Mutating a minibinder against a Campylobacter lanienae protein

The target was a YhcH/YjgK/YiaL family protein from Campylobacter lanienae.

Target sequence: MAIFGNFYDIKHTHYIDYNVEIWNYLENCLLENTIENNRLKQYSIGVFEKVFLNSDIFALEQSYITKSIQKCQYESHLKYIDIQLIVEGSEIIQVANSSYLDILNSYDTSKDLILYRKPIYKTSDLILHKGDIAIFYPFDAHMPCISYKNEEKVIKTVVKIPIKEI

Starting binder sequence: NRAERARRARERRARYATPEEFIKDAVKIIPGLTEEDFAGFSMDELANGLEAYEDALREGDDDMIAAVTSFFSPHDGAR

All structures and outcomes below were predicted by computation, and none was measured in an experiment.

The first design put lysine in place of the binder's Arg5, in helix 1. This was expected to leave binding about as it was. Arginine had made a salt bridge with target Glu49 and a hydrogen bond to the backbone of target Phe48. Lysine, also long and positively charged, made both. The starting design remained the best so far.

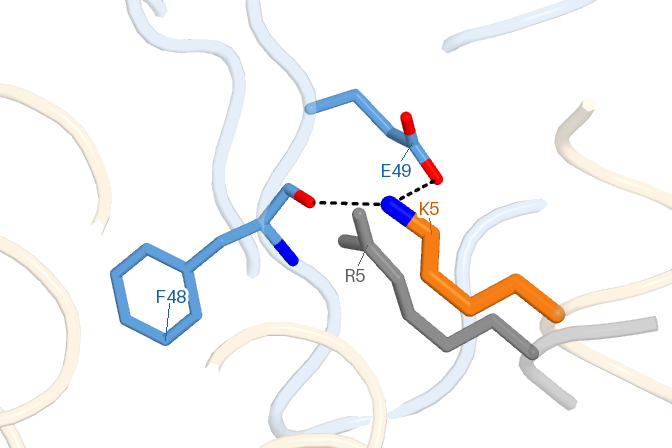
Lysine in place of binder Arg5 beside target Phe48 and Glu49, with the old side chain gray, the new one orange and target residues blue. Dashes in these pictures mark polar contacts in a single prediction; the text counts only contacts that most of the models share.

The next design put alanine in place of Arg5, methionine in place of the loop residues Phe41 and Asp76, and arginine in place of Ala66 in helix 4. Together these were expected to weaken the complex greatly, and the binder could not be placed reliably. Alanine could not keep the salt bridge to target Glu49, and Arg66 brought a positive charge where alanine had rested against target Lys111. Either may have mattered, but the mutations were not separated, and all were dropped.

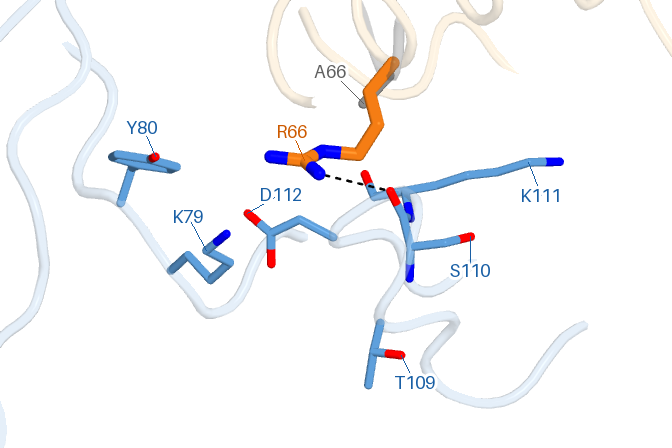
Arginine in place of binder Ala66, with target residues including Tyr80, Lys111 and Asp112.

Glutamate was then tried in place of Phe71, in helix 4. The thing to know about this mutation is that it sharply weakened the predicted interaction, leaving no dependable binding arrangement. The phenylalanine had lain against target Phe48 and Tyr64. A carboxylate is costly to strip of water and probably made a poor partner for those aromatic rings. Phe71 stayed.

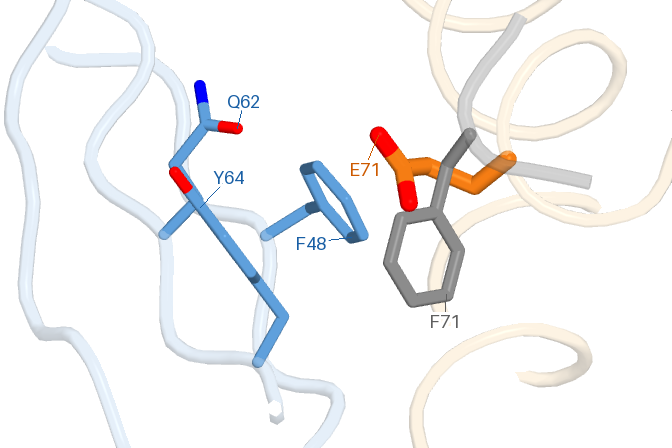
Glutamate in place of binder Phe71, with target Phe48, Gln62 and Tyr64.

Another design combined serine in place of Asn48 in helix 3, asparagine in place of Asp61 in the following loop, and isoleucine and glycine in place of Asp63 and Ala67 in helix 4. The set was expected to weaken binding severely and gave no trustworthy complex. Both aspartates had formed salt bridges with target Lys50, while Asn48 had hydrogen-bonded to the backbone of target Ile45. Removing both charges was one plausible cause, though glycine can also loosen a helix. None was kept.

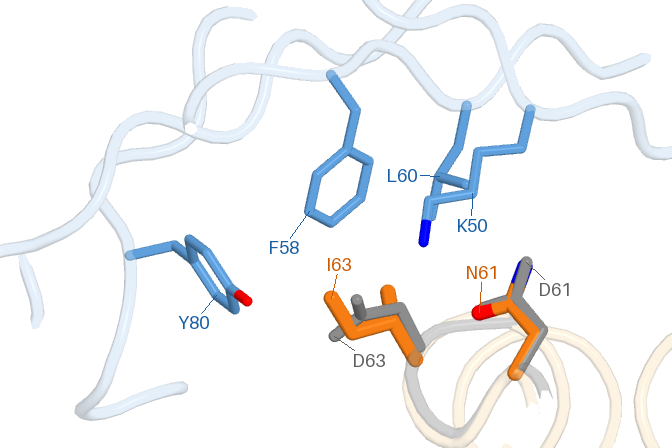
Isoleucine in place of binder Asp63 and asparagine in place of Asp61, overlaid on the earlier pose, with target Lys50, Phe58, Leu60 and Tyr80.

Lysine in place of Glu45, in helix 3, was expected to make the complex much weaker, and the binder's position became uncertain. Glutamate had touched target Ile45, Gly46 and Ile65 and accepted a hydrogen bond from the Ile65 backbone. Lysine's charged tip cannot accept such a bond, and nearby target Lys67 may have repelled it. The mutation was discarded.

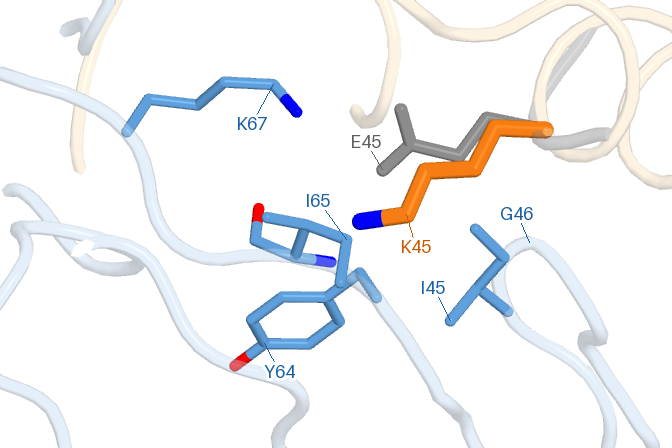
Lysine in place of binder Glu45, overlaid on the earlier pose, with target Ile45, Gly46, Ile65 and Lys67.

Tyrosine in place of Asp63, in helix 4, left the predicted interaction essentially unchanged. Aspartate had paired with target Lys50, touched Phe58 and hydrogen-bonded to Tyr80. Tyrosine gave up those polar links but lay against target Phe58, Leu60, Tyr80 and Lys160, with a hydrogen bond to the last. The broader contact apparently offset the lost salt bridge. The starting design was still the best so far.

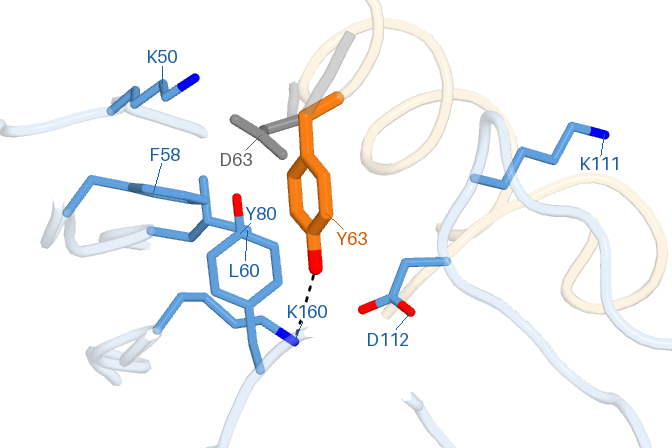
Tyrosine in place of binder Asp63, with target Lys50, Phe58, Leu60, Tyr80 and Lys160.

Glutamine in place of Glu45 was expected to improve binding greatly. It still touched target Ile45, Gly46 and Ile65, though without the hydrogen bond, and the binder shifted on the target. The backbone of binder Ala39 now hydrogen-bonded to target Lys71, and binder Phe41 leaned on the same lysine. The backbone of binder Phe71 bonded to target Lys67, while binder Asp63 lost its bond to target Tyr80. A neutral amide may have suited this largely nonpolar spot better than either charge. This became the best design so far.

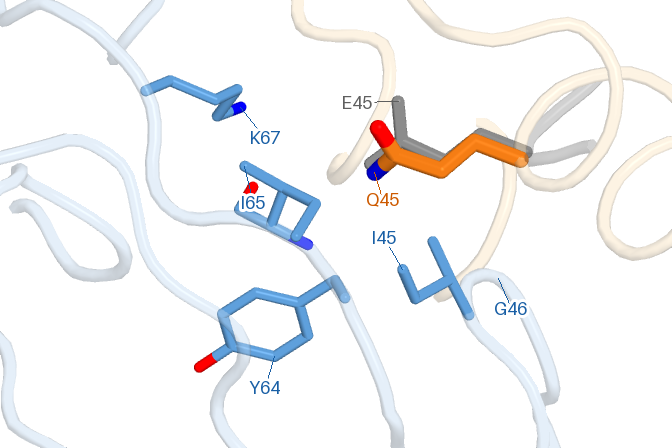
Glutamine in place of binder Glu45, with target Ile45, Gly46, Tyr64, Ile65 and Lys67.

On that background, isoleucine in place of the loop residue Glu36 was expected to weaken the complex substantially. The backbone at this position had hydrogen-bonded to target Lys71. Isoleucine made no lasting contact, and binder Phe41 also came away from that lysine. Since the lost bond belonged to the backbone, the effect was probably indirect, through a changed loop shape or the loss of a negative charge near the lysine. Glu36 was retained.

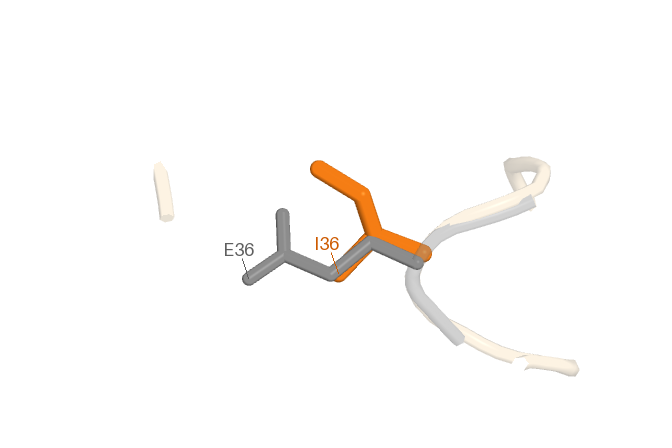
Isoleucine in place of binder Glu36, with no target residue close enough to draw.

The following design put lysine in place of Arg5, glutamate in place of Asp63, and, in the tail, serine in place of Pro74 and alanine in place of Gly77. The combination strengthened the predicted interaction. Lys5 kept arginine's contacts. The longer Glu63 held the salt bridge to target Lys50 and restored the hydrogen bond to Tyr80. Ser74 touched target Lys71, and binder Ser73 took over from Pro74 in bonding to target Gln73. Ala77 only grazed the target, and binder Gln45 lost contact with target Gly46 and Ile65. No single mutation could be credited, and all four passed into the new best design so far.

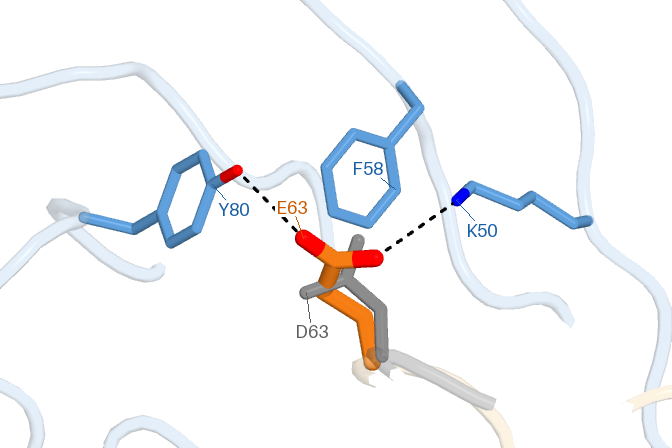
Glutamate in place of binder Asp63, with target Lys50, Phe58 and Tyr80.

Asparagine in place of Ala52, in helix 3, was expected to improve binding. Alanine had hardly reached target Phe48. Asparagine lay against target Val47 and Phe48 and hydrogen-bonded to the backbone of Gly46 and Phe48. An amide both donates and accepts hydrogen bonds, which likely suited the exposed backbone of this strand. Binder Gln45 also regained contact with target Ile65, including a hydrogen bond to its backbone, and binder Ala67 settled against target Phe48. This became the best design so far.

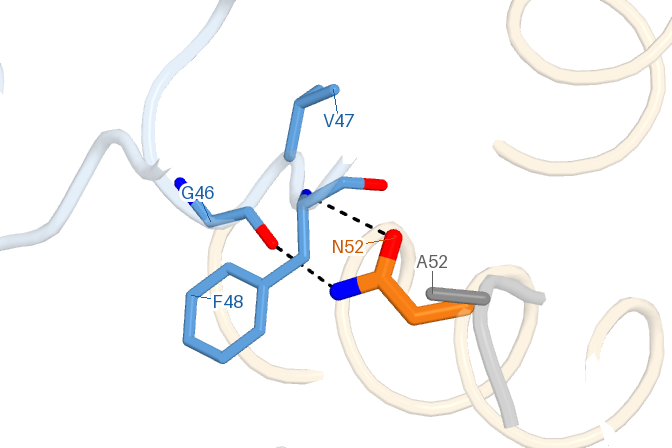
Asparagine in place of binder Ala52, with target Gly46, Val47 and Phe48.

Aspartate in place of Met64, in helix 4, was expected to weaken the complex drastically, and no reliable arrangement emerged. Methionine had stretched across target Phe48, Glu49 and Lys50. The short, charged aspartate probably could not cover that surface, and it may have been repelled by Glu49. Met64 stayed.

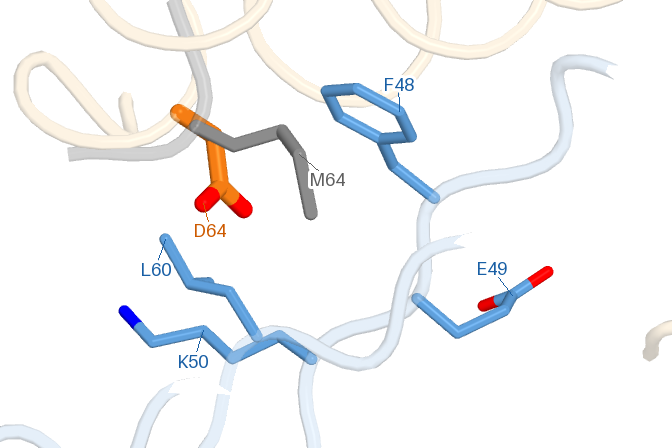
Aspartate in place of binder Met64, overlaid on the earlier pose, with target Phe48, Glu49, Lys50 and Leu60.

Next came lysine in place of Arg2 in helix 1, arginine in place of Gln45, and, in loops, asparagine in place of Asp37 and isoleucine in place of Ala78. The predicted interaction was far weaker, with the binder's placement unresolved. Arg2 had touched target Glu49, the Asp37 backbone had bonded to target Lys71, and Ala78 had made no regular contact. Arginine at position 45 echoed the earlier lysine by putting a positive charge beside target Ile45 and Ile65. That made it a suspect, though it was not tested alone. The set was dropped.

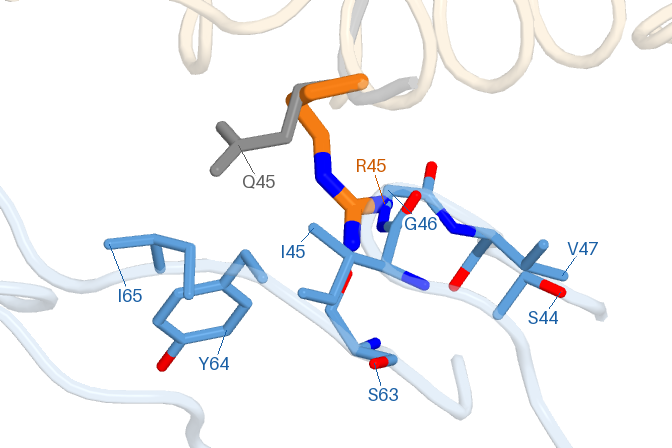
Arginine in place of binder Gln45, overlaid on the earlier pose, with target residues including Ile45, Gly46, Tyr64 and Ile65.

A further design put aspartate in place of Glu36 and glutamate in place of Ala39 in the loop, methionine in place of Asp44 in helix 3, and histidine in place of Met64. These were expected to weaken binding considerably. Both loop positions kept their backbone bonds to target Lys71, and position 44 still only brushed target Ile45. His64 touched target Phe48 and Leu60 and bonded to the Phe48 backbone, but lost methionine's contacts with Glu49 and Lys50. Binder Glu63 lost its salt bridge to target Lys50, binder Val68 left target Phe48, and binder Gln45 pulled back from target Ile65. The losses clustered around position 64, suggesting but not proving a role for histidine. None was carried forward.

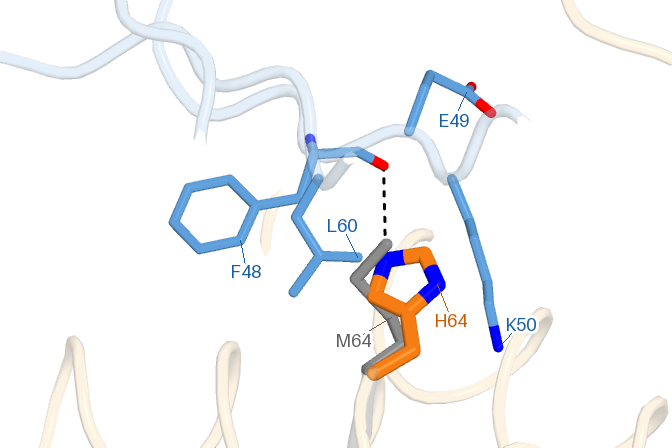
Histidine in place of binder Met64, with target Phe48, Glu49, Lys50 and Leu60.

Phenylalanine in place of Arg2, tyrosine in place of both Asn52 and Val68, and glutamate in place of Phe71 were expected to weaken the complex greatly, and no credible structure resulted. Binder Asn52, Val68 and Phe71 had all touched target Phe48, so the tyrosines may have crowded it. Glutamate at position 71 had already been very damaging alone and might have sufficed here. The best design so far stood.

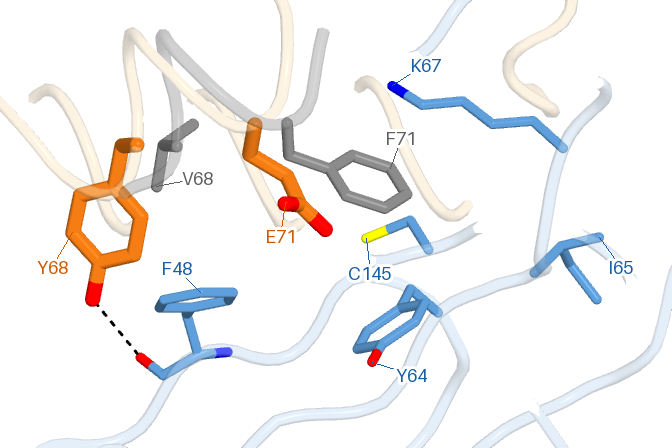
Glutamate in place of binder Phe71 and tyrosine in place of Val68, with target Phe48, Tyr64, Ile65, Lys67 and Cys145.

Glutamate in place of Arg79, the binder's terminal residue, left the predicted interaction much as it was. Arginine had only skimmed target Arg117, and glutamate formed no persistent contact despite the complementary charge. The chain end was probably too loosely held to matter. Arg79 was kept.

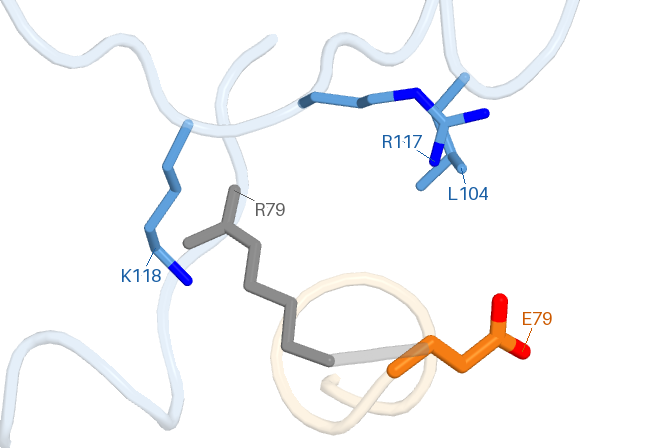
Glutamate in place of binder Arg79, with target Leu104, Arg117 and Lys118.

The best design overall was the one that added Asn52, and it was predicted to bind far better than the start. It carried Lys5, Gln45, Asn52, Glu63, Ser74 and Ala77.

Final binder sequence: NRAEKARRARERRARYATPEEFIKDAVKIIPGLTEEDFAGFSMDQLANGLENYEDALREGDDEMIAAVTSFFSSHDAAR

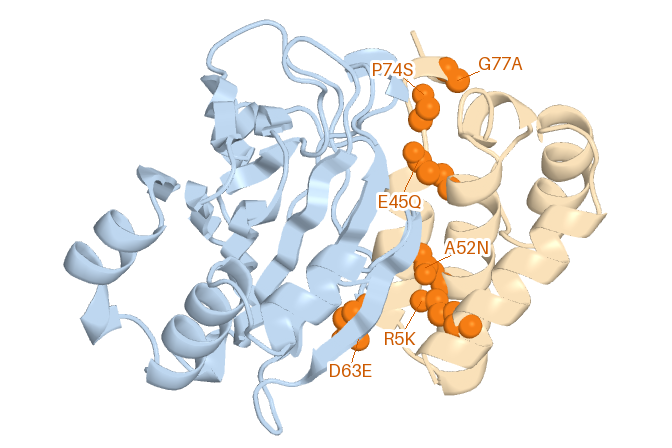
The final complex, with the target pale blue, the binder pale orange and side chains that differ from the start as orange spheres.

Taken together, the predictions favored nonpolar cover for target Phe48 and Tyr64, supplied by binder Met64, Val68 and Phe71. They also favored neutral amides at binder positions 45, 48 and 52, hydrogen-bonding to the target backbone at Ile65 and from Ile45 to Phe48. Around this core, the best design paired a positive residue at position 5 with target Glu49 and acids at 61 and 63 with target Lys50, although tyrosine was tolerated at 63. The binder loop from 36 to 41 held target Lys71, largely through its backbone, while the charge at position 79 mattered little. The changes most clearly disfavored were an acid at 64 or 71, a positive charge at 45 and isoleucine at 36.